The target is the host attachment protein from Criblamydiaceae.

Target sequence: MQKETWIVVANKEKARIFEVEKFGSLKEIHTLIHPQSGLKADELYSDNMGCTTEAFRMGQHMMEPATTYKVKEAIIFARQISKYLDAEKKTGSFTRMFLMAEPSFLGVLRNELSASVTKCVEAEVSKDLTKFTAGEIWTHMPVVN

Starting minibinder: DEEEEEELEELLHIFNVFVGIIQLMAENGDSADNITFTPQGRRTLRRLRELMRRRRRREREQQ

The two are predicted to dock like this:
Amino acid sequence: MQKETWIVVANKEKARIFEVEKFGSLKEIHTLIHPQSGLKADELYSDNMGCTTEAFRMGQHMMEPATTYKVKEAIIFARQISKYLDAEKKTGSFTRMFLMAEPSFLGVLRNELSASVTKCVEAEVSKDLTKFTAGEIWTHMPVVN
Amino acid sequence: DEEEEEELEELLHIFNVFVGIIQLMAENGDSADNITFTPQGRRTLRRLRELMRRRRRREREQQ
């Protein structure tokens, strides 16, 4: 079985997955993008404008829709990431993983990972590193070869 | 032996990549406090340290 090490770099909108190559640098092997659907929350409000009492209560429930919507969307995206990682773990694509995510998303993501994927995590980094390229990481490595 | 040297080189490479990421973070104003090793990660680090210790012992015995 291959002993592949993956590095997952994520925030609430994007996850970038890199494989550590034995004789090379990081190779970006997959990207998951969560669509920015914040604008569609306003359309959901208008879809409920028929009931007097229920629409009023739903309106009150949605008085802070941006915060609740953002938390719900983060969980949805974390589940998408977890589903991908679990499928790849089951096929033997990696045995070790480093998890790097924006602080508020790291906790959400950790809670959604399967037990088998969680057992592969060597370290967690609480920082949004999605903007860094593999080349930037490569140039900062202390020893190559 | 050769199996231990291959394991050592593998682990060194993996953690050199990780150290590179840490250094990039530091240059962008973050601290090492953002890093948490899991129980599995701590076991891997202990293995790496043991392999390095064995290499150093072999080198002393060859002198």
């Amino acid at each position: 079985m291959q002993k592949e090490t993956w590095i997952v770099v994520a925030n609430k909108e994007k996850a970038r997955i890199f494989e550590v190559e034995k004789f090379g640098s990081l190779k970006e092997i997959h990207t998951l993008i969560h669509p920015q659907s914040g604008l569609k929350a306003d359309e959901l409000y208008s879809d409920n404008m028929g009931c007097t009492t229920e629409a009023f209560r739903m309106g009150q429930h949605m008085m802070e829709p941006a915060t609740t919507y953002k938390v719900k969307e983060a969980i949805i995206f974390a589940r998408q990431i977890s589903k991908y990682l679990d499928a790849e773990k089951k096929t033997g694509s990696f045995t070790r993983m480093f998890l790097m995510a924006e602080p508020s998303f790291l906790g959400v993501l950790r809670n959604e990972l399967s037990a088998s994927v969680t057992k592969c995590v060597e370290a967690e980094v609480s920082k949004d590193l999605t903007k860094f390229t593999a080349g930037e990481i490569w140039t900062h490595m202390p020893v190559v070869n | 032996d050769e199996e231990e040297e291959e394991e050592l080189e593998e682990l060194l490479h993996i953690f050199n990549v990780f150290v590179g990421i840490i250094q990039l973070m530091a240059e962008n104003g973050d601290s090492a406090d953002n890093i948490t090793f899991t129980p599995q990660g701590r076991r891997t680090l202990r293995r790496l340290r043991e392999l390095m210790r064995r290499r150093r012992r072999r080198e002393r015995e060859q002198q």

All structures and outcomes here come from computational prediction, not from measurement.

Round 1 changes the binder's N to Y at position 16 and T to I at position 38, and the target is predicted to find it a far looser partner. Binder Y16 adds contact with target V144, but the loop's I38 lacks the hydroxyl that hydrogen-bonded to the backbone of target V121 and E122. That loss is a plausible cause, though the changes are not separated.

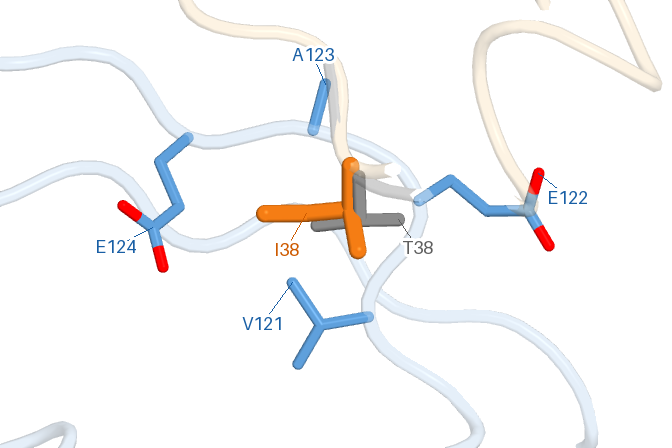
T to I at position 38 beside target V121 to E124, with the old side chain gray, the new one orange and target residues blue. The close-ups each come from a single predicted structure, whose polar contacts are dashed; a bond that most other predictions lack is treated as absent in the text.

Round 2 pairs I to Y at position 21 with L to F at position 24, and in the model it underperforms the current lead, still the starting design. Both first-helix residues lose target I137, although binder Y21 picks up target L129. Two neighboring rings may be too bulky for this hydrophobic patch.

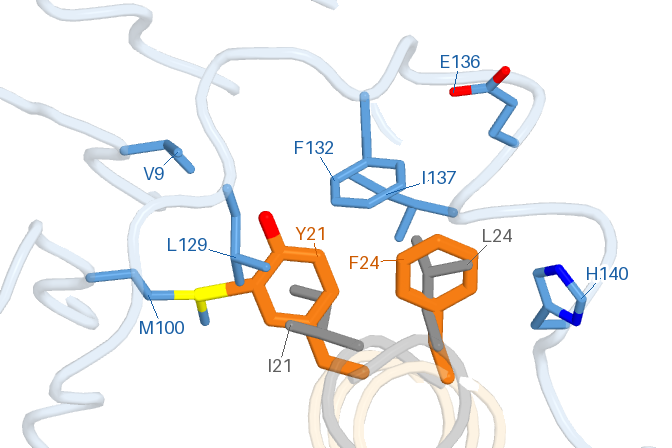
I to Y at position 21 and L to F at position 24, among target M100, L129, F132 and I137.

Once F to I at position 37 is introduced in round 3, the predicted interaction strengthens, and this becomes the current lead. The strand's phenylalanine rested on target A123, whereas isoleucine only grazes it and E122. The benefit may be indirect: binder E10 gains a salt bridge to target K3, and binder I14 reaches target E122.

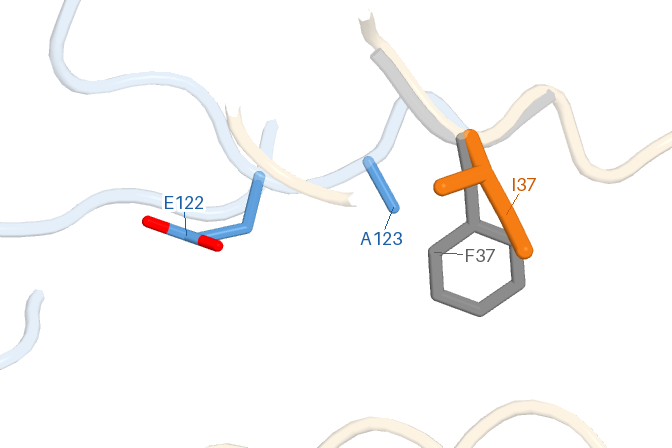
F to I at position 37, beside target E122 and A123.

Round 4 tests G to A at position 20, and computed binding is on par with the current lead. The added methyl settles against target W138 and M141, which glycine scarcely reached. There seems to be room for it but little reward, so glycine stays.

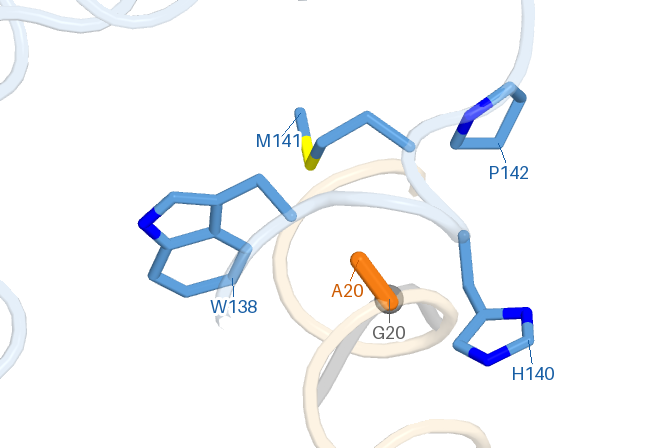
G to A at position 20, near target W138 and M141.

Computationally, round 5's binder, carrying N to D at position 16, binds comparably to the current lead. Aspartate keeps target V144 but lets go of P142, suggesting that this contact matters little. The change is not kept.

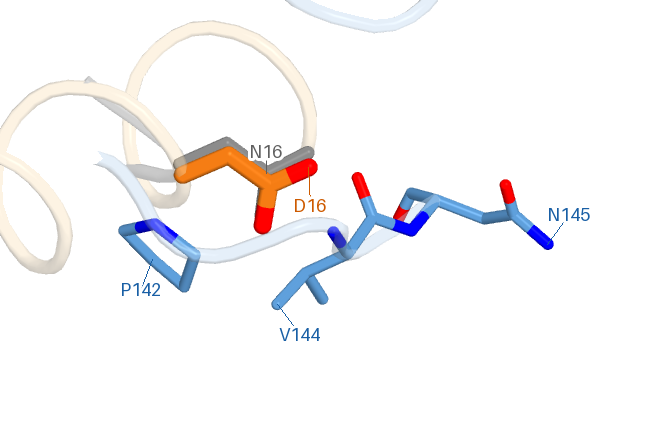
N to D at position 16, near target P142 and V144.

With N to R at position 16 and I to K at position 21, round 6 is predicted to give the target a much looser partner. Binder I21 sat among target F98, M100, V125 and W138; lysine leaves them all, and the binder shifts. I suspect the cost of burying a charge, though binder R16, which loses target P142, may contribute.

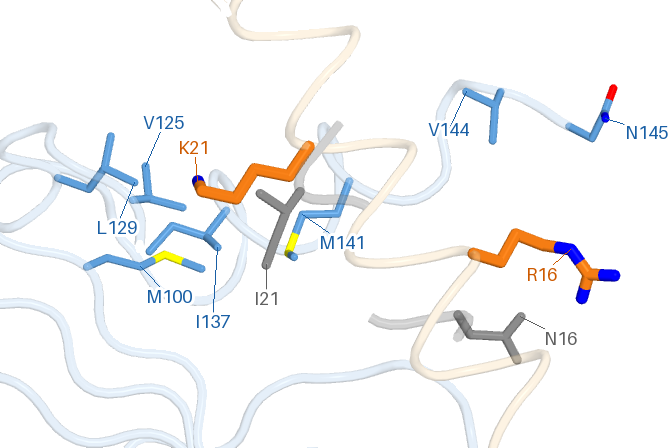
I to K at position 21 and N to R at position 16, with target M100, V125, M141 and V144.

Round 7 combines H to I at position 13, F to M at position 18 and L to F at position 24, a set that outperforms the current lead in prediction and replaces it. Binder F24 spreads across target L129, F132, E136 and I137, where leucine met only I137. Binder M18 keeps target F98 but gives up E122 and A123, and binder I13 eases away from target V20. The ring's contacts are striking, but no single change can take the credit.

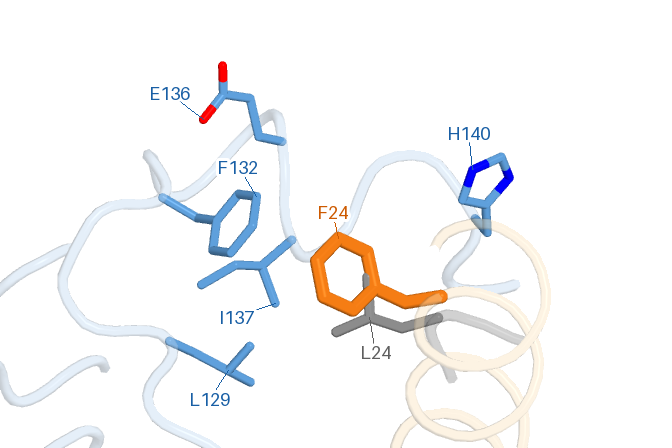
L to F at position 24, with target L129, F132, E136 and I137.

After D to E at position 30 in round 8, the modelled interaction persists essentially unaltered. Either acid forms the loop's salt bridge to target K127, so length appears unimportant, and aspartate remains.

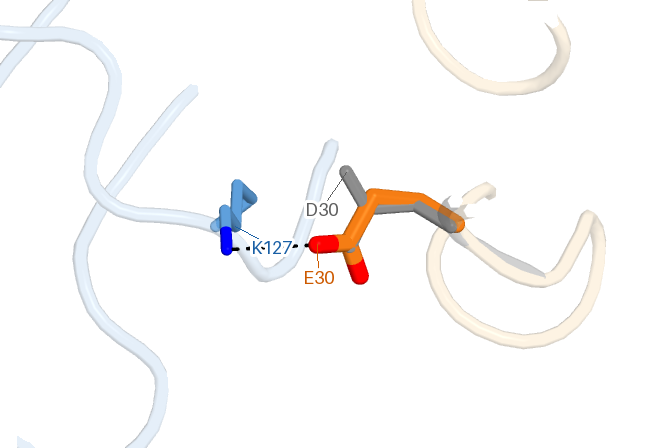
D to E at position 30, beside target K127.

Round 9 tests I to R at position 35, and predicted binding is far weaker than the current lead's. This strand residue only brushed target E124 and V125, and arginine brushes just E124, so the contacts do not explain the drop. Perhaps isoleucine supports the binder's own fold.

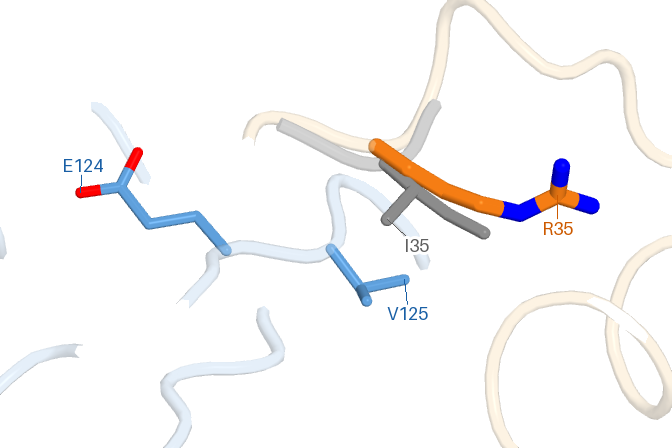
I to R at position 35, near target E124 and V125.

In round 10, the binder carrying I to V at position 14 is computed to bind about as well as the current lead. The shorter side chain loses target T5 and R96 but holds F98 and E122, which apparently suffices. The current lead stands.

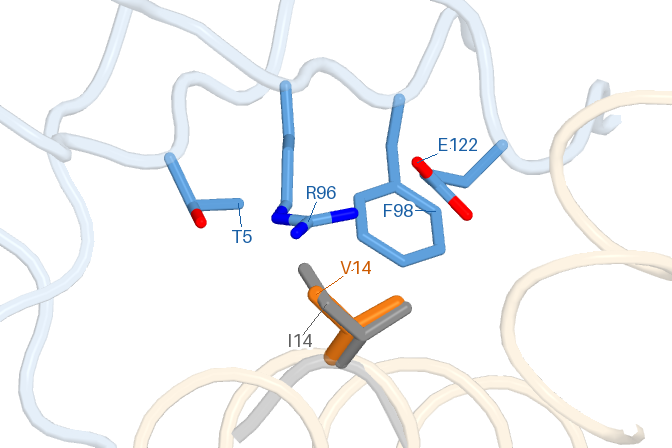
I to V at position 14, with target T5, R96, F98 and E122.

Round 11 brings N to V at position 16, E to F at position 27 and I to E at position 37, and a far looser partner is expected. The binder cannot be placed reliably, so there are no new contacts to read. Phenylalanine cannot reproduce binder E27's hydrogen bond to target H140, but any of the three could be responsible.

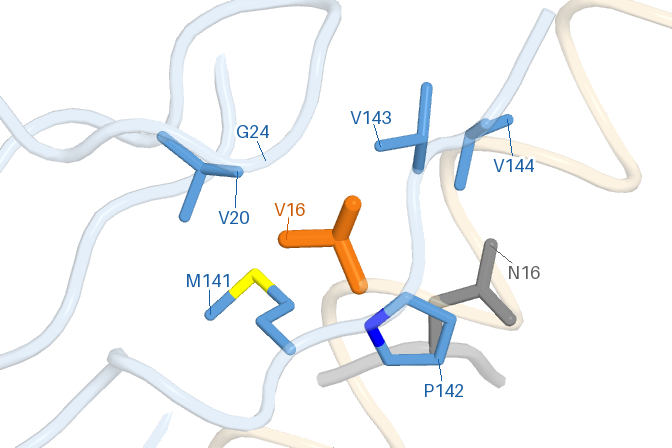
N to V at position 16, laid onto the earlier design's pose near target P142 and V144.

Round 12, F to L at position 24, roughly matches the current lead in the model. Leucine retains only target L129, losing F132, E136 and I137 at little apparent cost. The ring stays, but it probably does not explain round 7's gain by itself.

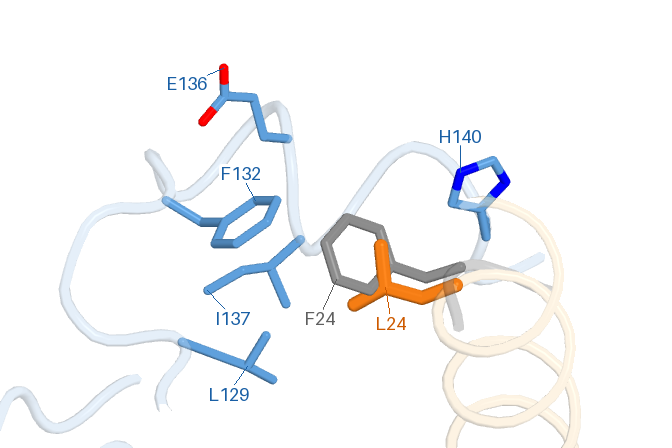
F to L at position 24, with target L129, F132 and I137.

Once round 13 introduces D to Q at position 30 and T to W at position 44, the predicted interaction weakens sharply, leaving no trustworthy docked structure. Glutamine lacks the charge that paired with target K127, and tryptophan replaces a small second-helix residue that hydrogen-bonded to target R96 and E122. Either could be costly.

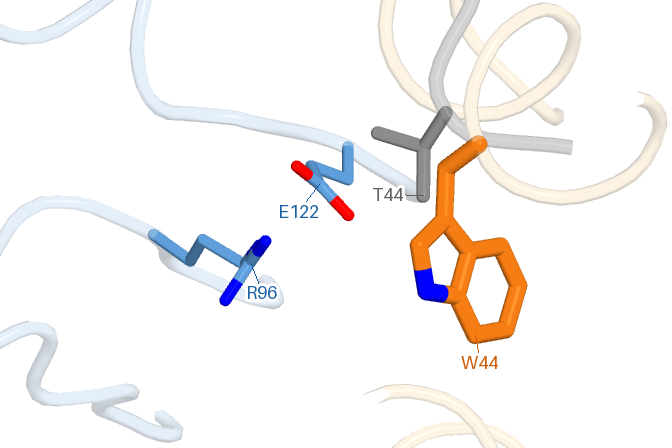
T to W at position 44, near target R96 and E122.

Round 14 tests Q to R at position 23, and computed binding is level with the current lead. Glutamine hardly reached target H140, while arginine lies against it and hydrogen-bonds to its backbone. Ordering a long, flexible side chain may offset that bond, and the change is dropped.

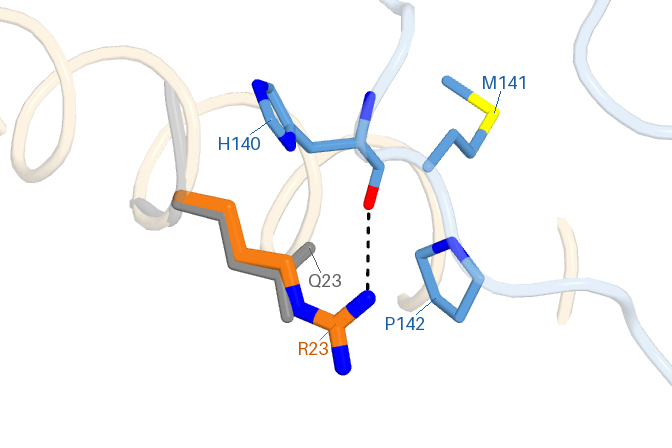
Q to R at position 23, beside target H140, M141 and P142.

Round 15's binder, carrying I to V at position 14 and N to K at position 34, is computed to bind more favorably than the current lead and takes its place. Binder V14 again keeps target F98 and E122, and binder K34 preserves the backbone hydrogen bond to target S126. Since valine alone was neutral, the gain points to lysine or the combination. The contacts do not say why, as lysine sits near the like charge of target K127.

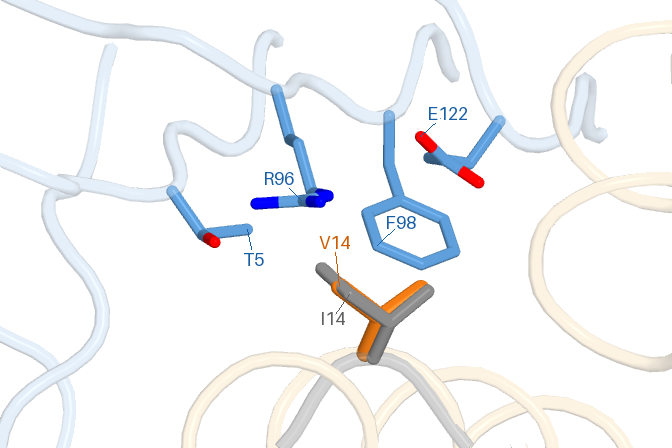
I to V at position 14, among target T5, R96, F98 and E122.

With M to W at position 18, K to Y at position 34 and Q to H at position 40, round 16 yields a predicted looser partner. Binder W18 keeps target F98 and trades E122 for A123, binder Y34 retains the backbone bond, and binder H40 turns glancing contacts into packing against target K119 and C120 and a hydrogen bond to E122. Meanwhile binder V17 loses target M141, and binder T38 loses target A123 and E124, so the added bulk may disturb the fit nearby.

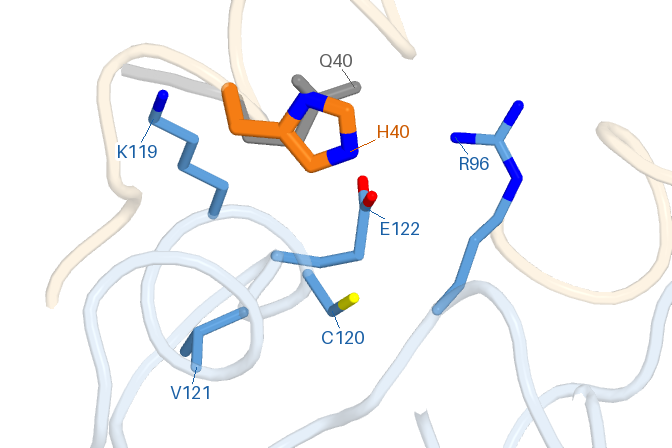
Q to H at position 40, with target K119, C120 and E122.

Round 17 combines E to Q at position 10, I to V at position 13 and E to S at position 27; the set about matches the current lead in prediction and is not kept. Binder V13 still meets target V20, but position 10's salt bridges to target K3 and R96 disappear, as does position 27's hydrogen bond to target H140. These polar contacts seem dispensable, at least in this combination.

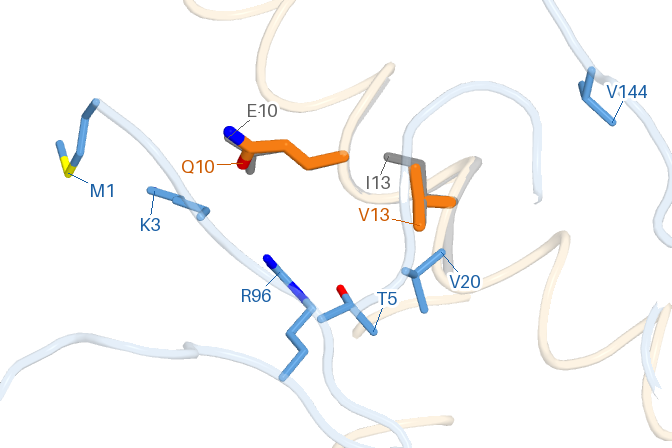
E to Q at position 10 and I to V at position 13, with target K3, V20 and R96.

The best design is round 15's, predicted to bind far better than the start. It carries I13, V14, M18, F24, K34 and I37.

Final sequence: DEEEEEELEELLIVFNVMVGIIQFMAENGDSADKITITPQGRRTLRRLRELMRRRRRREREQQ

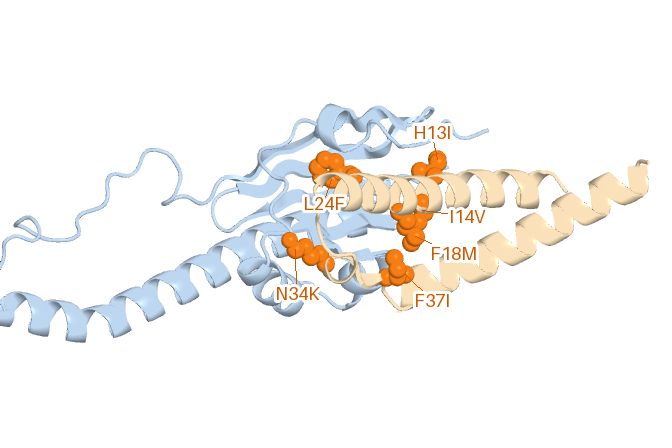
The final complex, target pale blue and binder pale orange, with side chains that differ from the start as orange spheres.

The predictions favor a hydrophobic helix face, with binder positions 14, 17, 18 and 21 covering target F98, M100, V125 and W138. Moderately sized side chains such as valine, methionine and isoleucine suit it, while position 24 accepts leucine or phenylalanine against target L129. Alongside, binder positions 34, 36 and 38 pair their backbones with target S126, E124 and E122. The favored design has lysine at 34, isoleucines at 35 and 37, hydrogen-bonding threonines at 38 and 44, and an acid at 30 facing target K127.

The clearest thing to avoid is arginine at binder position 35. Lysine or tyrosine at 21, tryptophan at 18 or 44, glutamate at 37 and isoleucine at 38 are also suspect, though each appears only alongside other changes. Extra contacts from binder positions 20 and 23 bring no predicted gain, so the predictions favor preserving the hydrophobic fit and strand pairing over simply touching more of the target.